Designing a minibinder for the enamine deaminase RidA

The binder covers a surface built mostly from loops, with one side of a helix, on the enamine deaminase RidA from Actinomycetes. The binder itself is a helical protein of 78 residues. All structures and shifts in binding described here are computed, with no laboratory measurement behind them.

Target sequence: MTGKRGLGPLFYGPAEQPWSRGAAAGDFVFLSGIDGVIDDEGRTVAGIAGQTRTTLDRIRALLADAGAEPDDIVQLDQFVADPAERAEYMRARDEWFAEHAPGLLDERSYASLLIYPALATPQMRVEIRAVAHKKEES

Starting binder, which is the current lead as we begin: GIEREIRILKNLLETAEKEDHVAYFSFQFLSYQNTEAGRRILQRARERGLTADSSEEEMRRVFIELLEEAIRELEAEQ

The predicted pose of the binder on its target:
Amino acid sequence: MTGKRGLGPLFYGPAEQPWSRGAAAGDFVFLSGIDGVIDDEGRTVAGIAGQTRTTLDRIRALLADAGAEPDDIVQLDQFVADPAERAEYMRARDEWFAEHAPGLLDERSYASLLIYPALATPQMRVEIRAVAHKKEES
Amino acid sequence: GIEREIRILKNLLETAEKEDHVAYFSFQFLSYQNTEAGRRILQRARERGLTADSSEEEMRRVFIELLEEAIRELEAEQ
């Protein structure tokens, strides 16, 4: 039997989605796509740099709920609305990693996909999906 | 406190009224989902039959109504 479990509900606006915010299976955590369009004050975050930081902060919180931390990330899927924003996205991401996941920068320890799809709304500049591998306790 | 909660709800209401695509708003706020007002809004949305298949117009209308209701309730407690 697999040790699979859902990590809890995901809402878009007030509407609960028919999938989970993520799933844990054994030592792996698989998050759904996360955005940072609306901040904790209820305001739209303009610009990809702020949205990147808000998104990664949320990913960190979701990983923590599942017993993982950002340095445990093994895969990032990165969806950026406009190729012209790539450099600003990458700078914000790497600044965030320097603060919260320095191992990812120092060790190049994650698989990466970066593509430029249409996203859910014009306001959404980035969406990120992470997979993490939890360290075993000795 | 209660004043900060009301301010955040008013900000959300303003945002929901300004944006055409409320269904694509992300309310993946872990902290919002953990407030009493936020949990009540989500429960009442479920009670009104709102689902992932609801139209954007219905989701926006219901969300605005629930935000207004929550603001009125909190202001009455002051």

What happens when we change isoleucine 8 to tyrosine in the binder's first helix?

Prediction: Binding is expected to be weaker. Isoleucine rests against target Glu41, and the ring also reaches target Asp40 and Gly42. The contacts offer no clear cause, though so bulky a group may fit poorly against this loop.

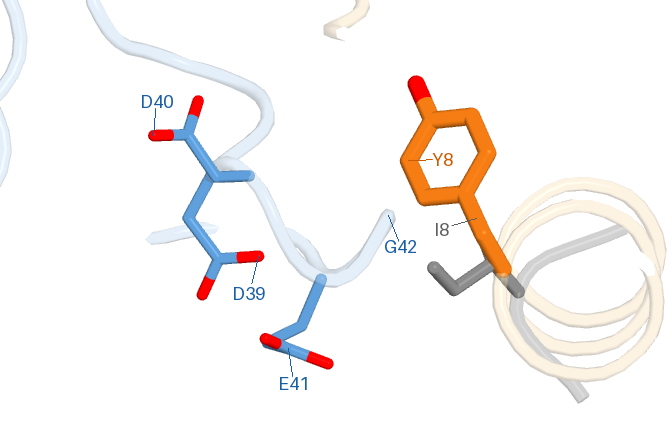
Isoleucine 8 (gray) to tyrosine (orange), with target Asp40, Glu41 and Gly42 in blue. These views use one predicted model apiece and draw its polar contacts as dashes; the description keeps to bonds found in a majority of the models.

How does histidine 21 to isoleucine, in the second helix, fare?

Prediction: It ranks about the same. Either side chain meets target Thr121, suggesting that this contact does not need histidine's polar ring.

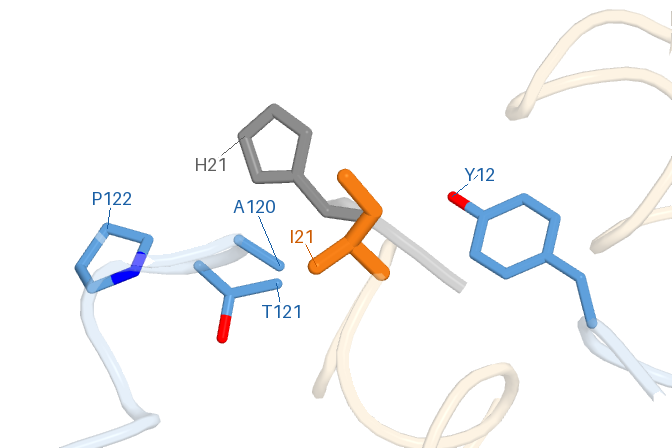
Histidine 21 to isoleucine, with target Thr121 and Pro122.

What about arginine 7 to tyrosine, in the first helix?

Prediction: The change is predicted to be neutral. Arginine only brushes target Glu41, whereas tyrosine hydrogen-bonds to target Arg43. The salt bridge from binder Arg46 to target Glu16 disappears, perhaps offsetting the gain.

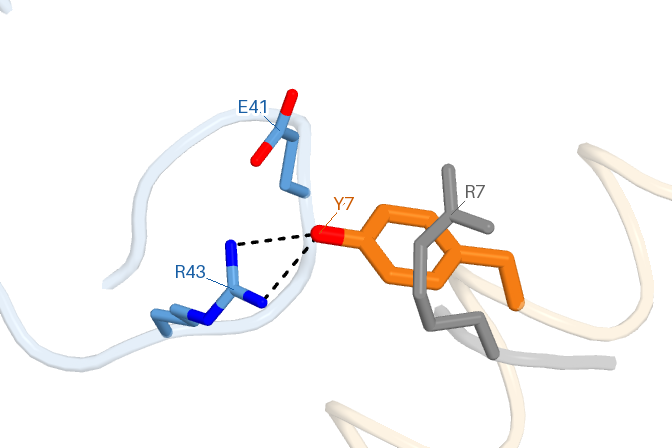
Arginine 7 to tyrosine, with target Glu41 and Arg43.

What comes of changing alanine 23 to arginine in the second helix?

Prediction: Predicted binding holds steady. Alanine hardly reaches target Tyr12; arginine lies against it and adds a backbone hydrogen bond with target Gly13, without evident reward.

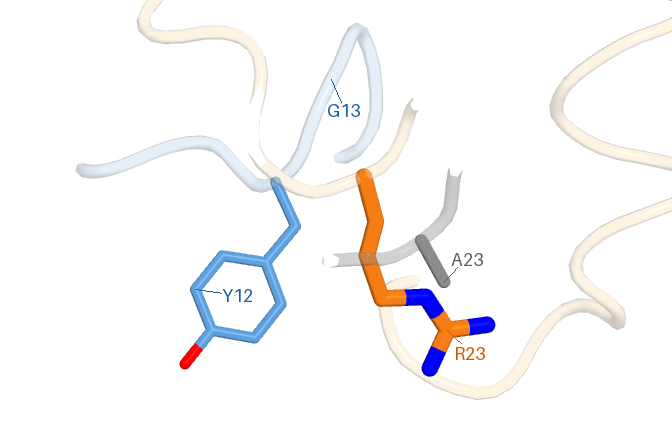
Alanine 23 to arginine, with target Tyr12 and Gly13.

A turn along that helix, what does phenylalanine 27 to isoleucine do?

Prediction: The candidate ranks level with the current lead. Isoleucine keeps the ring's contact with target Gly13 and adds Pro14 as the binder shifts, so an aromatic side chain seems dispensable here.

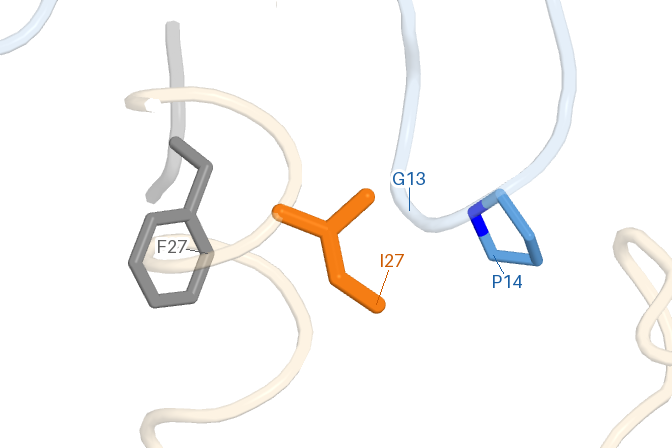
Phenylalanine 27 to isoleucine, with target Gly13 and Pro14 and the old binder overlaid on the new pose.

And phenylalanine 27 to proline?

Prediction: This too is predicted to be neutral. Contact moves from target Gly13 to Leu10. Proline lacks the backbone hydrogen that helices use for bonding, yet no penalty shows.

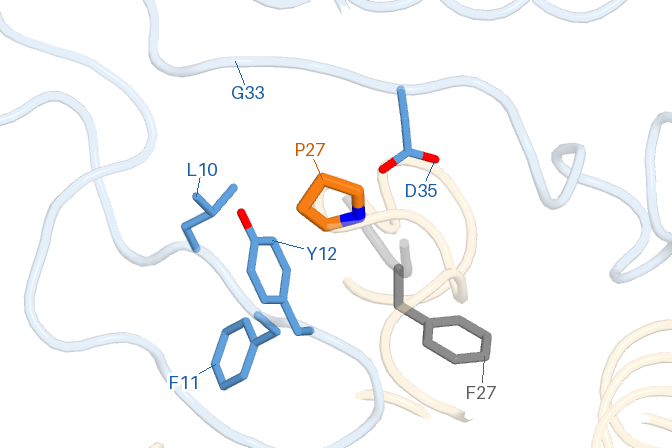
Phenylalanine 27 to proline, with target Leu10 and Phe11 and the old binder overlaid on the new pose.

Next door, where does glutamine 28 to serine leave us?

Prediction: Expected binding is about the same. Glutamine leans on target Leu10, while the shorter serine merely grazes target Ile38, Asp39, Asp40 and Arg58. The Leu10 contact appears to contribute little in this pose.

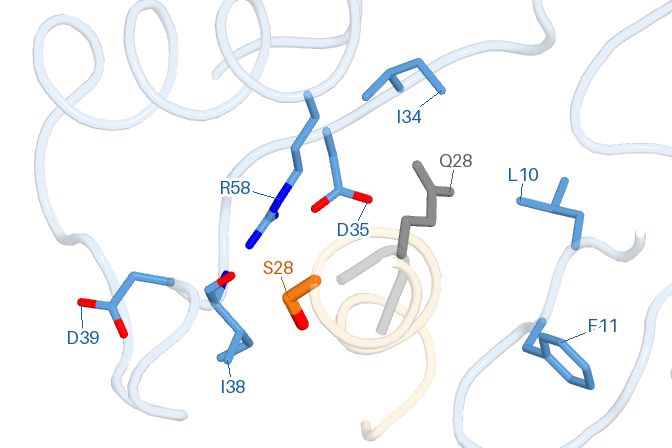
Glutamine 28 to serine, with target Leu10, Ile38, Asp39 and Arg58.

Back in the first helix, what follows from asparagine 11 to lysine?

Prediction: Predicted binding is much weaker. Both residues sit against target Gly42 and Arg43, but lysine loses asparagine's hydrogen bonds to target Arg43 and the Glu41 backbone. The short amide, able to donate and accept, probably suits this loop, while lysine brings positive charge beside an arginine.

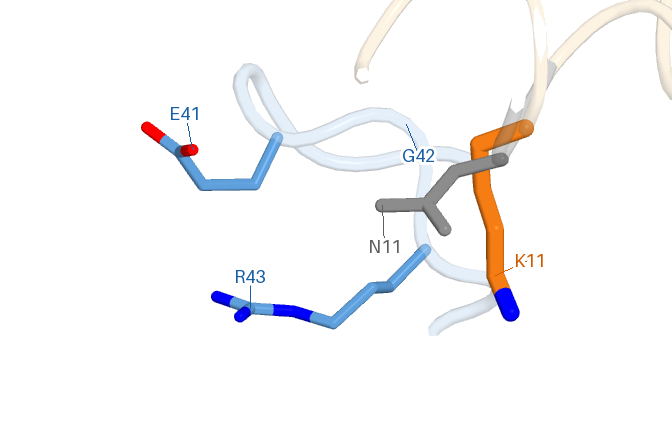
Asparagine 11 to lysine, with target Glu41, Gly42 and Arg43.

How does the second helix respond to phenylalanine 27 to aspartate?

Prediction: The ranking scarcely moves. The contact with target Gly13 goes, and aspartate just skims target Leu10. With branched, cyclic and charged replacements all tolerated, this position seems undemanding.

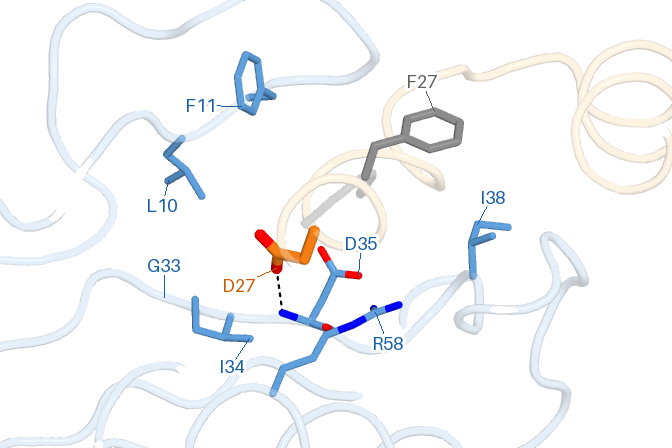
Phenylalanine 27 to aspartate, with target Leu10, Phe11 and Asp35.

What would you expect of alanine 23 to isoleucine, in the same helix?

Prediction: It is predicted to be neutral. Alanine's faint touch on target Tyr12 gives way to no lasting contact, so the added hydrophobic bulk apparently finds nothing to cover.

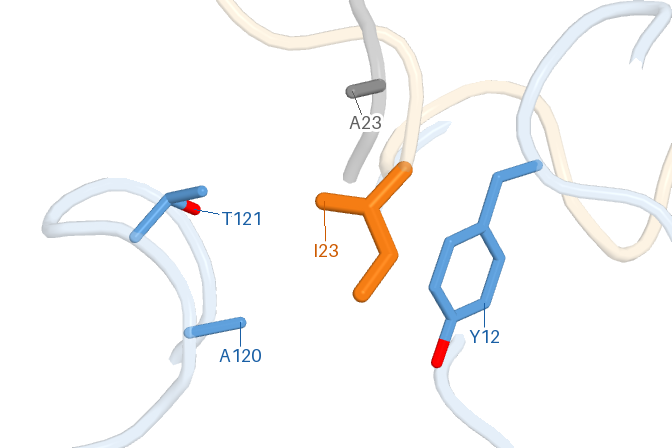
Alanine 23 to isoleucine, with target Tyr12, Ala120 and Thr121 and the old binder overlaid on the new pose.

In the loop after the binder's third helix, what is the effect of leucine 50 to valine?

Prediction: Computed binding is essentially unchanged. Valine preserves leucine's contact with target Pro14 and adds Ala15. The smaller hydrophobic group seems sufficient for this nonpolar patch.

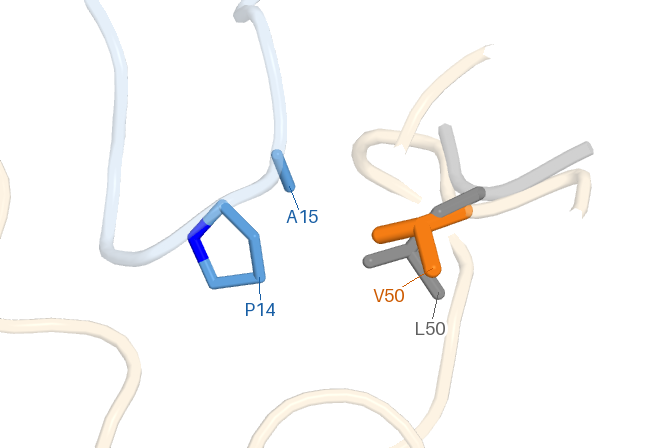
Leucine 50 to valine, with target Pro14 and Ala15.

Returning to the first helix, how does isoleucine 8 to asparagine compare?

Prediction: It ranks alongside the current lead. Asparagine meets target Glu41 as isoleucine does, although binder Arg4 and Arg46 lose their salt bridges. Set beside the tyrosine result, this suggests that size matters more than polarity here.

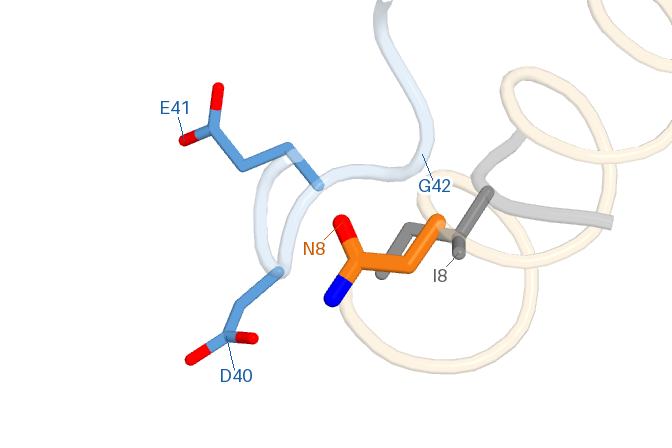
Isoleucine 8 to asparagine, with target Asp40, Glu41 and Gly42.

What about glutamate 19 to methionine, in the loop joining the first two helices?

Prediction: The change is predicted to make little difference. Glutamate's hydrogen bond to target Gln123 is exchanged for contacts with target Ile38 and Thr44. Binder Tyr24 takes over the bond to Gln123, which may help even the balance.

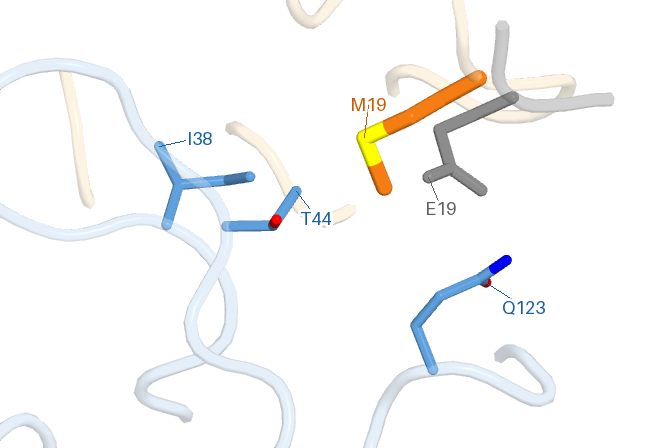
Glutamate 19 to methionine, with target Ile38, Thr44 and Gln123.

What does leucine 30 to isoleucine do in the second helix?

Prediction: Modelled binding stays much as it was. Leucine touches Leu62 on the target's helix, whereas isoleucine, branched closer to the backbone, holds no stable contact. That interaction looks expendable.

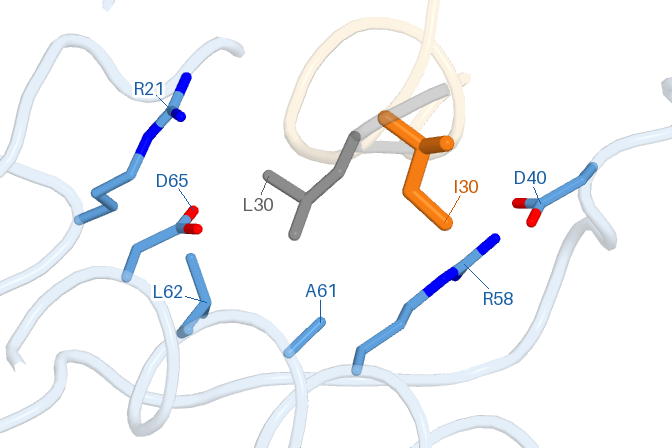
Leucine 30 to isoleucine, with target Arg21, Arg58 and Leu62.

In the connecting loop again, how does glutamate 19 to aspartate fare?

Prediction: It ranks better and becomes the current lead. Aspartate keeps the charge but is one carbon shorter, and it gives up the hydrogen bond to target Gln123 without finding another steady partner. The binder shifts: its Arg4 bonds to the backbone of target Asp40, its His21 meets target Gln123 and its Tyr24 meets target Tyr12, while some contacts with target Asp35, Pro14 and Ala15 lapse. The benefit may come from this repositioning.

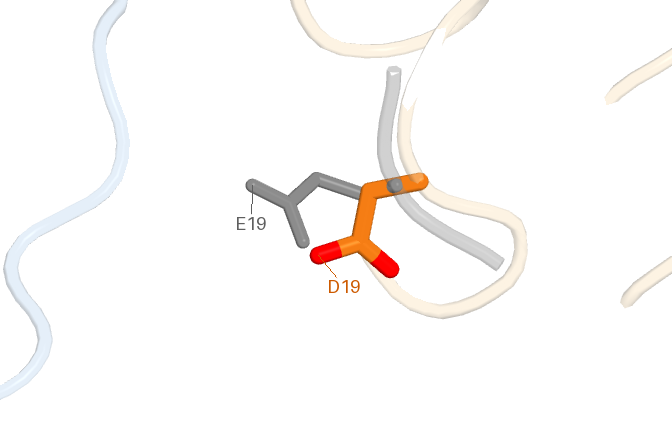
Glutamate 19 to aspartate, with the old binder overlaid on the new pose and no target residue near enough to draw.

With Asp19 in place, what follows from threonine 15 to glycine in the first helix?

Prediction: Predicted binding is stronger, and this candidate takes over as the current lead. Threonine hydrogen-bonds to the backbone of target Gly42, while glycine only grazes target Thr44. These contacts do not explain the gain, and glycine usually destabilizes a helix. Possibly, removing the side chain leaves more room for the target's loop.

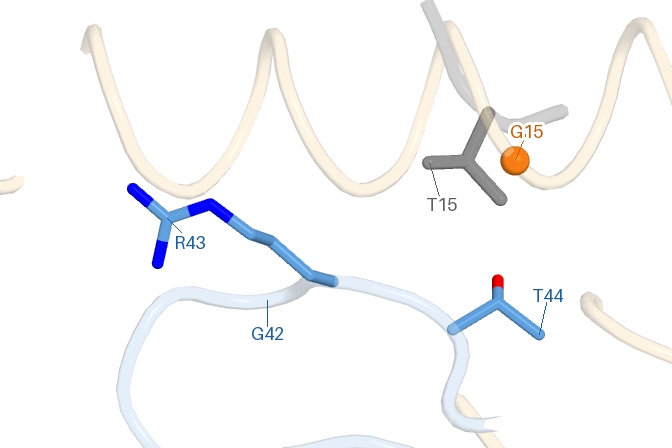
Threonine 15 to glycine, with target Gly42, Arg43 and Thr44.

Keeping both changes, what do we get from histidine 21 to tyrosine in the second helix?

Prediction: It is predicted to be strongly deleterious. Histidine now lies against target Thr121 and Gln123, and tyrosine retains only Thr121. The binder moves, gaining contacts at target Pro14 and Ala15 but losing hydrogen bonds to the target backbone at Asp40 and Gly42, along with a contact at Thr44. The larger ring may lever it off that loop; the smaller isoleucine was tolerated, though in the earlier pose.

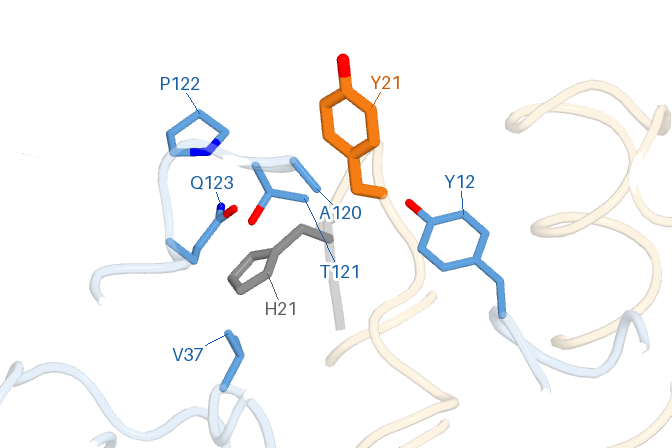
Histidine 21 to tyrosine, with target Thr121, Pro122 and Gln123.

And leucine 50 to isoleucine, in the loop after the third helix?

Prediction: The candidate ranks worse. Leucine rests on target Pro14, which isoleucine hardly reaches. Elsewhere, binder Gln28 moves from target Leu10 to Gly13, and binder Ser31 and Tyr32 lose a hydrogen bond to target Arg21 and a contact with target Arg58, respectively. Valine, similarly branched, kept the Pro14 contact and was neutral in the starting binder, so lost contacts are a likelier cause than branching alone.

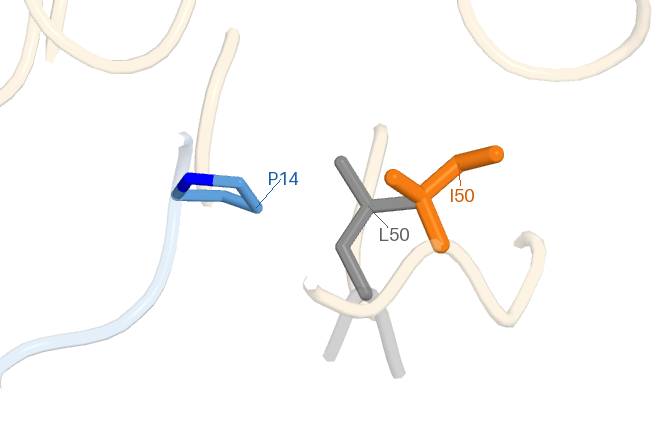
Leucine 50 to isoleucine, with target Pro14.

The best design overall combines glutamate 19 to aspartate with threonine 15 to glycine. It ranks far better than the starting binder, and its interface is predicted with confidence.

Final sequence: GIEREIRILKNLLEGAEKDDHVAYFSFQFLSYQNTEAGRRILQRARERGLTADSSEEEMRRVFIELLEEAIRELEAEQ

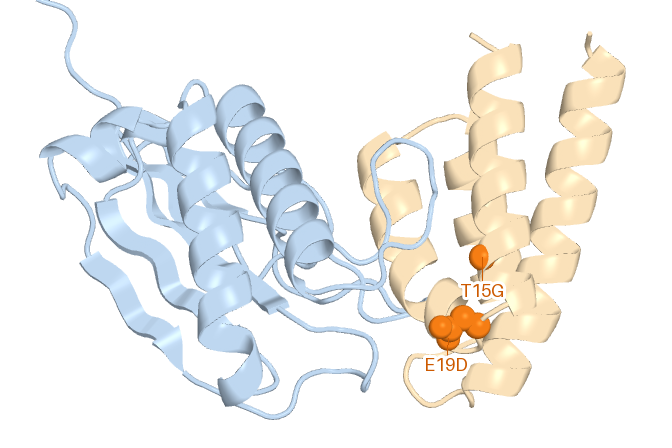
The final complex, with the target in pale blue, the binder in pale orange and the changed positions, Gly15 and Asp19, as orange spheres.

So what does this target want from a binder? The predictions favor a first helix that holds the target loop from Asp40 to Arg43. Binder Arg4 and Arg7 form salt bridges with target Glu41, and binder Arg4, Asn11 and Leu12 hydrogen-bond to the loop's backbone. Here they favor a short amide at position 11, modest size at 8 and glycine at 15, followed by aspartate at 19, although those last two make little or no contact.

In the modelled second helix, His21 meets target Thr121 and Gln123, and the aromatic residues Tyr24, Phe25, Phe29 and Tyr32 cover much of the neighboring surface, though those four were never varied. Binder position 50 appears to need a hydrophobic side chain that stays on target Pro14. Positions 23, 27, 28 and 30 tolerate the changes tried in the starting binder. The predictions argue against tyrosine at 8 and isoleucine at 50, and most strongly against lysine at 11 and tyrosine at 21.